Mutating a nanobody against TFB5

The target is general transcription and DNA repair factor IIH subunit TFB5 from Chlamydomonadales.

Target sequence: MVSAKKGTLLRSDVPTKVYIVHLNSQYKAEGKKEFIIADLDERTLLINPAYLDEIRAALKKYSDELTFEPTEKQPGQQ

Starting nanobody, numbered sequentially along the chain: DVQLQASGGGSVQAGGSLRLSCVASQNGIIIKTMGWYRQVPGSQRERVALIHSEYEWLAGSVEGRFTISRDNAKNSIYLQMNNLKPEDSAVYYCRAYNGGGYWGQGTQVTVSS

Every structure and outcome here is a computed view of the interface, and none comes from a laboratory measurement.

Problem. E56D shortens a CDR2 residue that rests against target A4 and forms backbone hydrogen bonds with target K5 and G7. Should this mutant bind worse than its parent, the starting nanobody?

Solution. No, it is predicted to bind about the same, so the parent stays. D56 keeps the backbone bonds and trades A4 for packing and a salt bridge with target K6. Binder E63 loses its own bridge to that lysine, so the changes may cancel.

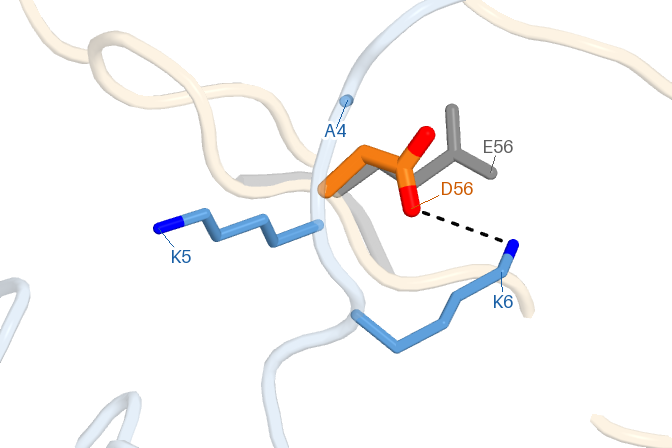
E56D beside target A4, K5 and K6, with the old side chain gray, the new one orange and target residues blue. These views use one predicted model apiece and draw its polar contacts as dashes; the text counts only contacts that most of the models share.

Problem. In E54T/W57F/Y97R, the outgoing CDR2 residues are E54, which contacts target K5 through packing and a backbone bond, and W57, which lies on target L9. Y97 in CDR3 meets target L40. Does the mutant still hold on as well?

Solution. No, its predicted hold is far weaker, and it is dropped. No reliable placement emerges. Disturbing the cover of two target leucines could be costly, but no single mutation can be blamed.

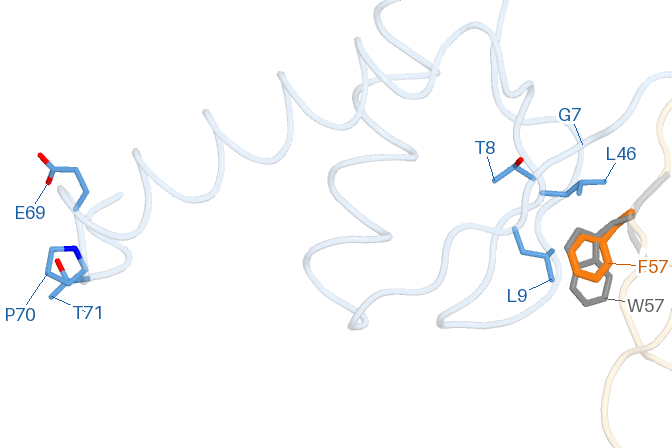
W57F with target G7, T8, L9 and L46 among the residues drawn.

Problem. L58G removes a CDR2 side chain that has no consistent contact with the target. Is binding lower or higher?

Solution. Lower in the prediction, with an uncertain pose, so L58 stays. Contacts do not explain this. Glycine may make the backbone too flexible beside the residues that do bind.

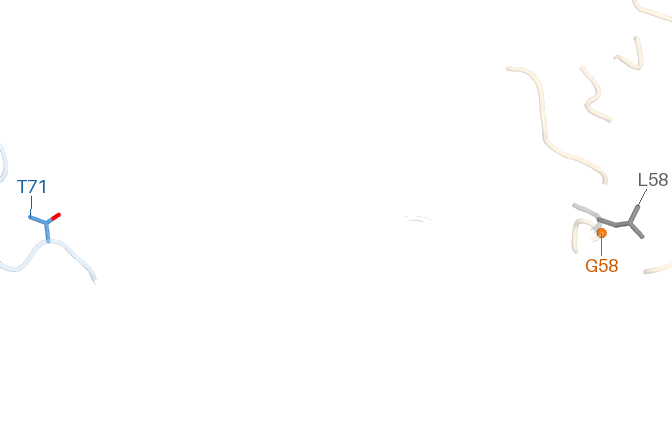
L58G near target T71.

Problem. L50M/E56W/W57E alters CDR2, where L50 touches target L40, E56 lies along target A4, K5 and G7, and W57 covers target L9. Should we expect worse binding than the parent's?

Solution. Yes, far worse, and the mutant is set aside without a dependable pose. A charged glutamate is a poor partner for leucine, though either other mutation could also contribute.

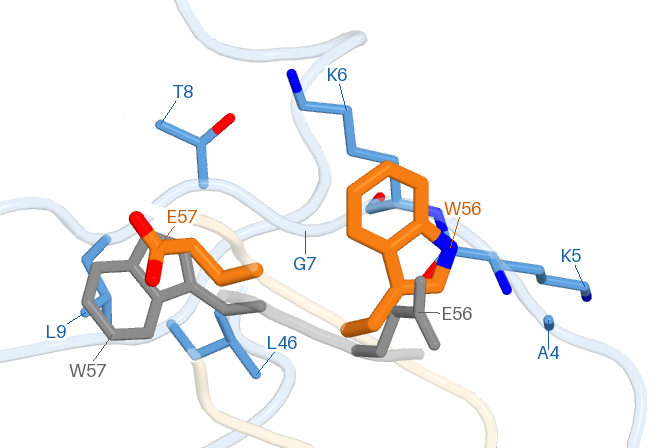
E56W and W57E beside target residues A4 through L9 and L46.

Problem. Y55M replaces a CDR2 tyrosine that sits against target K5, I37 and N48 and hydrogen bonds to N48. Does the nanobody keep its grip?

Solution. No, the modelled grip is much weaker, and Y55 is retained. The complex cannot be placed with confidence. Methionine is hydrophobic but thin and flexible, so this site probably needs a broad, rigid ring.

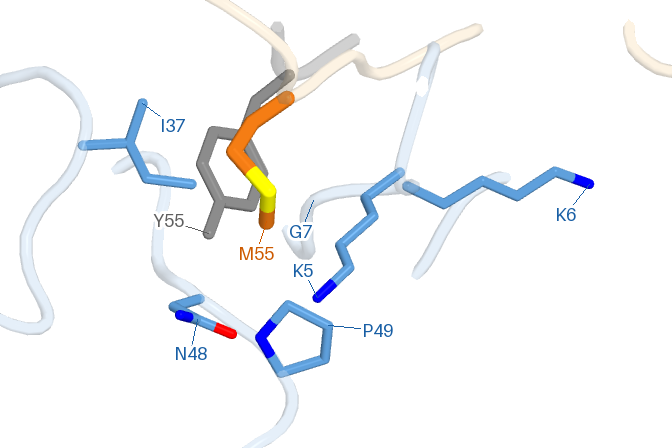
Y55M among target K5, I37, N48 and P49.

Problem. Y55G/W57A/R95L removes the ring beside target K5, I37 and N48 and the ring on target L9. It also changes a CDR3 arginine that only grazes target L40. Which way does binding move?

Solution. Sharply down in the prediction, with no trustworthy pose, so the parent remains. Stripping away two aromatic side chains likely removes much packing surface, although the three effects are not separated.

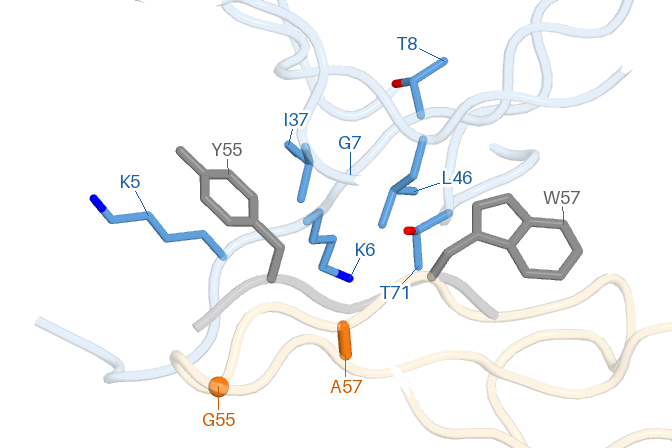
Y55G and W57A laid onto the parent's pose, near target K5, G7, I37 and L46.

Problem. L50W enlarges the CDR2 leucine that touches target L40. Is this mutant likely to bind worse than the parent?

Solution. Yes, it is computed to bind far worse and is discarded. Its position on the target is unresolved. Both residues are hydrophobic, so the likely trouble is too little room for tryptophan.

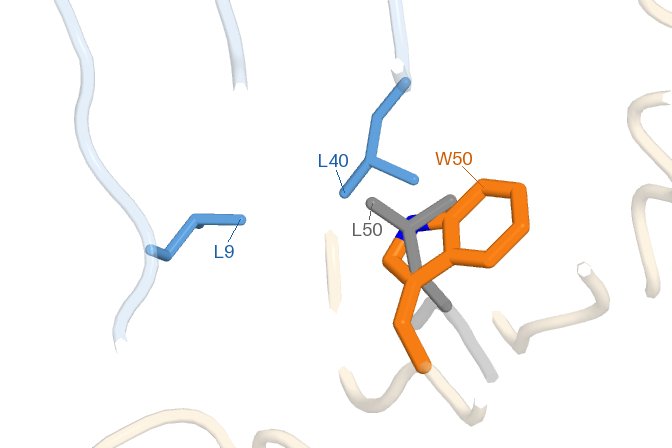
L50W next to target L9 and L40.

Problem. Y97W changes the CDR3 ring that leans on target L40. Does the mutant hold the target as well as before?

Solution. Yes, and it is predicted to hold better, so it becomes the parent. W97 still lies against L40 and adds a hydrogen bond to that residue's backbone. Tryptophan's wide face and ring NH plausibly suit a leucine side chain next to an accessible backbone carbonyl.

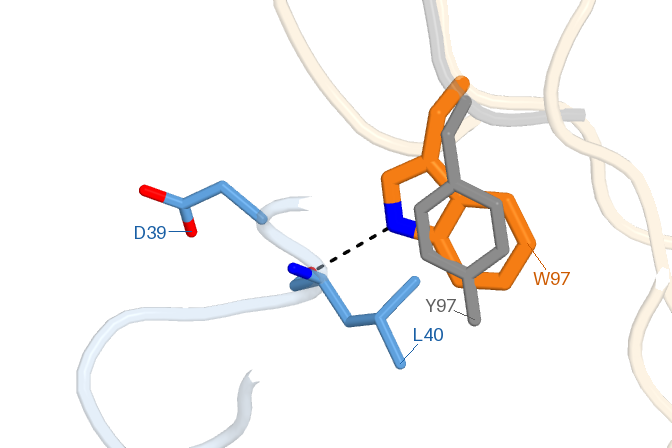
Y97W beside target D39 and L40.

Problem. L58N puts a polar residue in place of a leucine that, in this parent, just brushes target P70 and T71. Is binding lower or higher?

Solution. Neither; the prediction is essentially unchanged, and the parent stays. N58 makes no lasting target contact. This suggests that the earlier glycine mutant suffered from backbone freedom more than from lost hydrophobic contact.

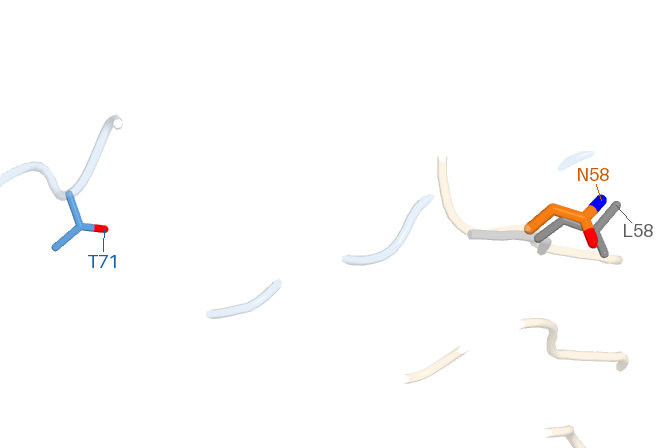
L58N near target T71.

Problem. H52M/E54R/Y55T changes three CDR2 residues. H52 touches target I37 and hydrogen bonds to its backbone. E54 has packing, a backbone bond and now a salt bridge with target K5, while Y55 meets target K5, I37 and N48. Should binding fall below the parent's?

Solution. Yes, far below in the model, which finds no convincing pose, so none of these is kept. Losing the histidine's bond, facing a lysine with arginine and removing the ring are all possible causes.

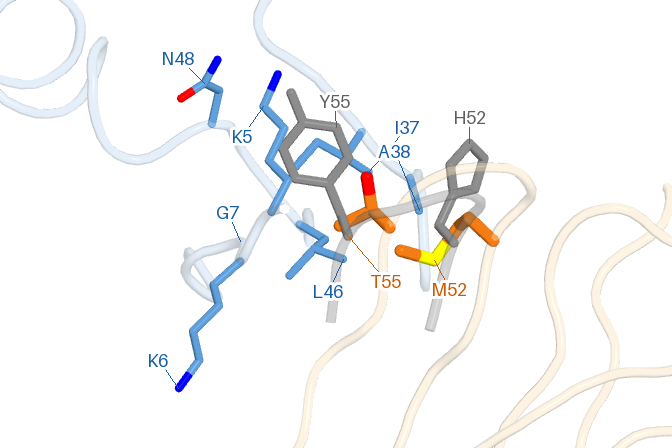
H52M and Y55T near target K5, I37, A38 and N48.

Problem. Y55W exchanges the tyrosine that presses on target K5 and I37 and hydrogen bonds to target N48. Is the hold as good as before?

Solution. Yes, and better according to the prediction, making this the new parent. W55 lacks the hydrogen bond but packs against target K5, K6, G7, I37 and N48. The wider coverage seems to outweigh the lost bond.

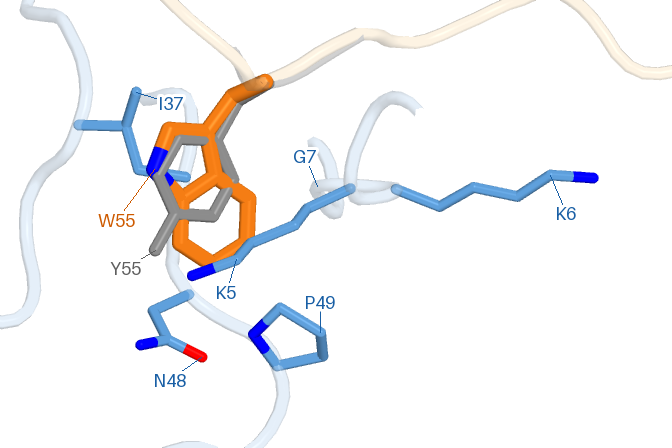
Y55W among target K5, K6, G7, I37 and N48.

Problem. W55F puts a smaller ring in place of the tryptophan spanning target K5, K6, G7, I37 and N48. Does binding go down or up?

Solution. Down, as computed, so W55 stays. F55 keeps K5, I37 and N48 but no longer reaches K6 or G7, which supports the idea that ring area matters here.

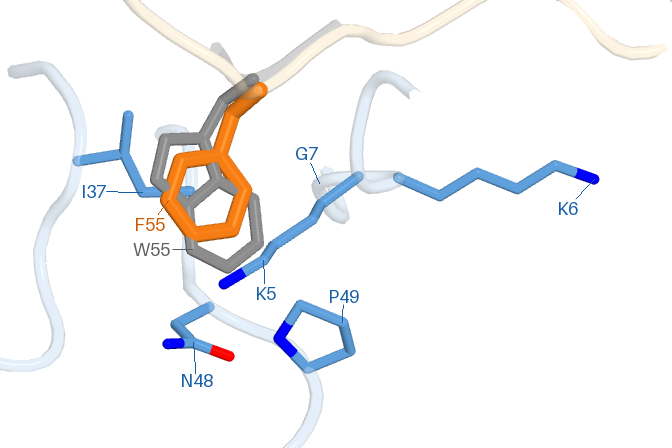
W55F among target K5, K6, G7, I37 and N48.

Problem. In I29V/S53D/E56V, neither I29 in CDR1 nor S53 in CDR2 has a steady target partner. E56 touches target A4 and bonds through its backbone to target K5 and G7. Should the mutant bind worse than the parent?

Solution. No, it is expected to bind better, and all three mutations carry forward. V56 preserves the old contacts, V29 and D53 make no regular ones, and binder W55 now also reaches target P49. Valine favors extended backbones and might steady the pairing, but the gain belongs to the set.

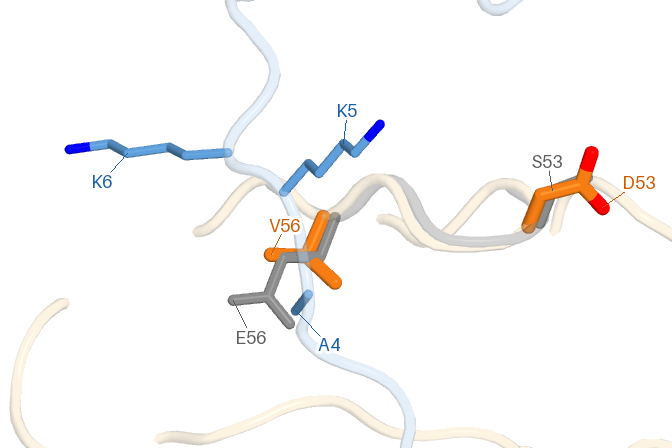
S53D and E56V near target A4, K5 and K6.

Problem. E54Y/W55M/W97N replaces the glutamate paired with target K5, the tryptophan lying across target K5 to G7, I37, N48 and P49, and the tryptophan bonded to target L40. Does the mutant hold on equally well?

Solution. No, its predicted hold is far poorer, and it is rejected with no credible pose. Methionine at 55 already fared badly alone, and giving up a salt bridge and W97 may add to the loss.

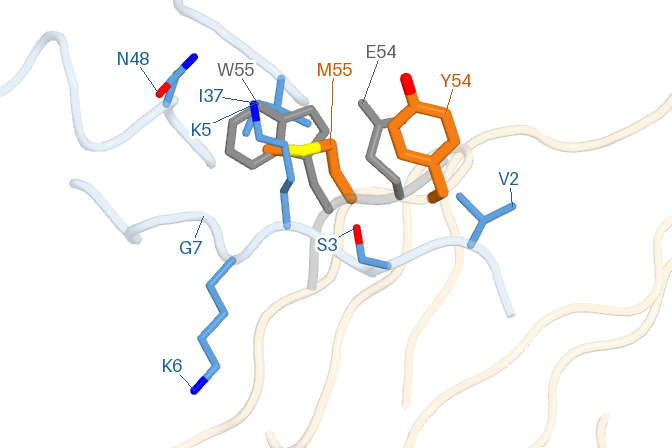
E54Y and W55M near target S3, K5, I37 and N48.

Problem. M34R introduces a charge at a CDR1 position with no stable target contact. Is binding weaker or stronger?

Solution. Neither; modelled binding is about the same, and M34 stays. R34 finds no steady partner either. Neighboring binder T33 picks up target A38, without evident benefit.

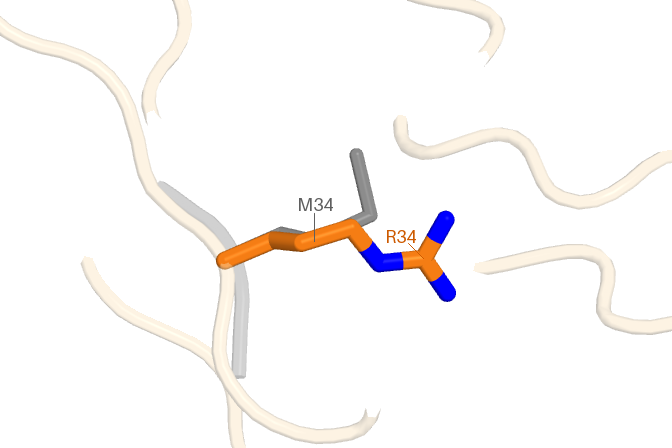
M34R, with no target residue close enough to be drawn.

Problem. N98H changes a CDR3 residue that does not regularly touch the target. Should it bind worse than the parent?

Solution. No, it is predicted to bind much the same, and the parent is kept. H98 also stays off the target, which probably explains the lack of effect.

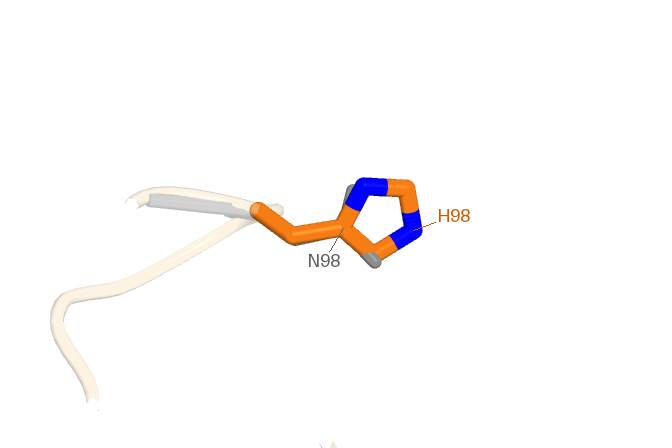
N98H, with no target residue near enough to show.

The best design overall is I29V/S53D/Y55W/E56V/Y97W. It is predicted to bind far better than the starting nanobody, with moderate confidence in the modelled interface.

Final sequence: DVQLQASGGGSVQAGGSLRLSCVASQNGVIIKTMGWYRQVPGSQRERVALIHDEWVWLAGSVEGRFTISRDNAKNSIYLQMNNLKPEDSAVYYCRAWNGGGYWGQGTQVTVSS

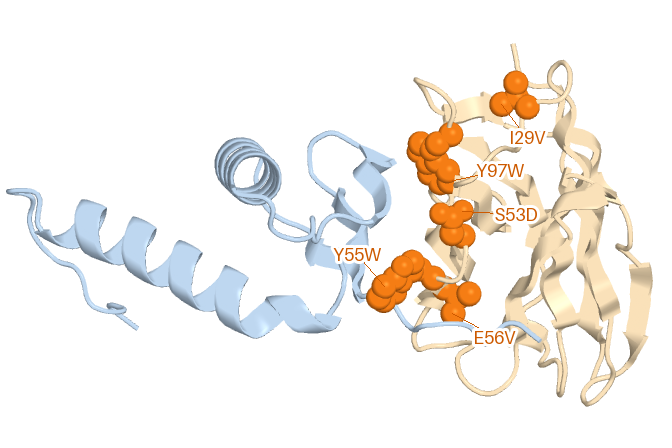
The whole final complex, with the target pale blue, the binder pale orange and side chains that differ from the start as orange spheres.

For this target, the predictions favor an interface carried by CDR2 and one CDR3 ring. Tryptophan does best of the residues tried at binder 55, covering target K5 to G7, I37, N48 and P49, and at binder 97, where it both packs and hydrogen bonds with target L40. Binder 54 and 56 pair through their backbones with target K5 and G7, and position 56 accepts glutamate, aspartate or valine.

The favored design also keeps binder H52 bonded to target I37, binder W57 on target L9 and L46, and a modest leucine at 50, now against target L9. Binder E54 and E63 offer negative charges to target K5 and K6. None of H52, E54, W57 or E63 was changed alone, so their individual worth is less certain.

The predictions argue against a smaller or nonaromatic side chain at binder 55, tryptophan's bulk at 50 and glycine at 58, and they offer no reward for the mutations tried at 34 and 98.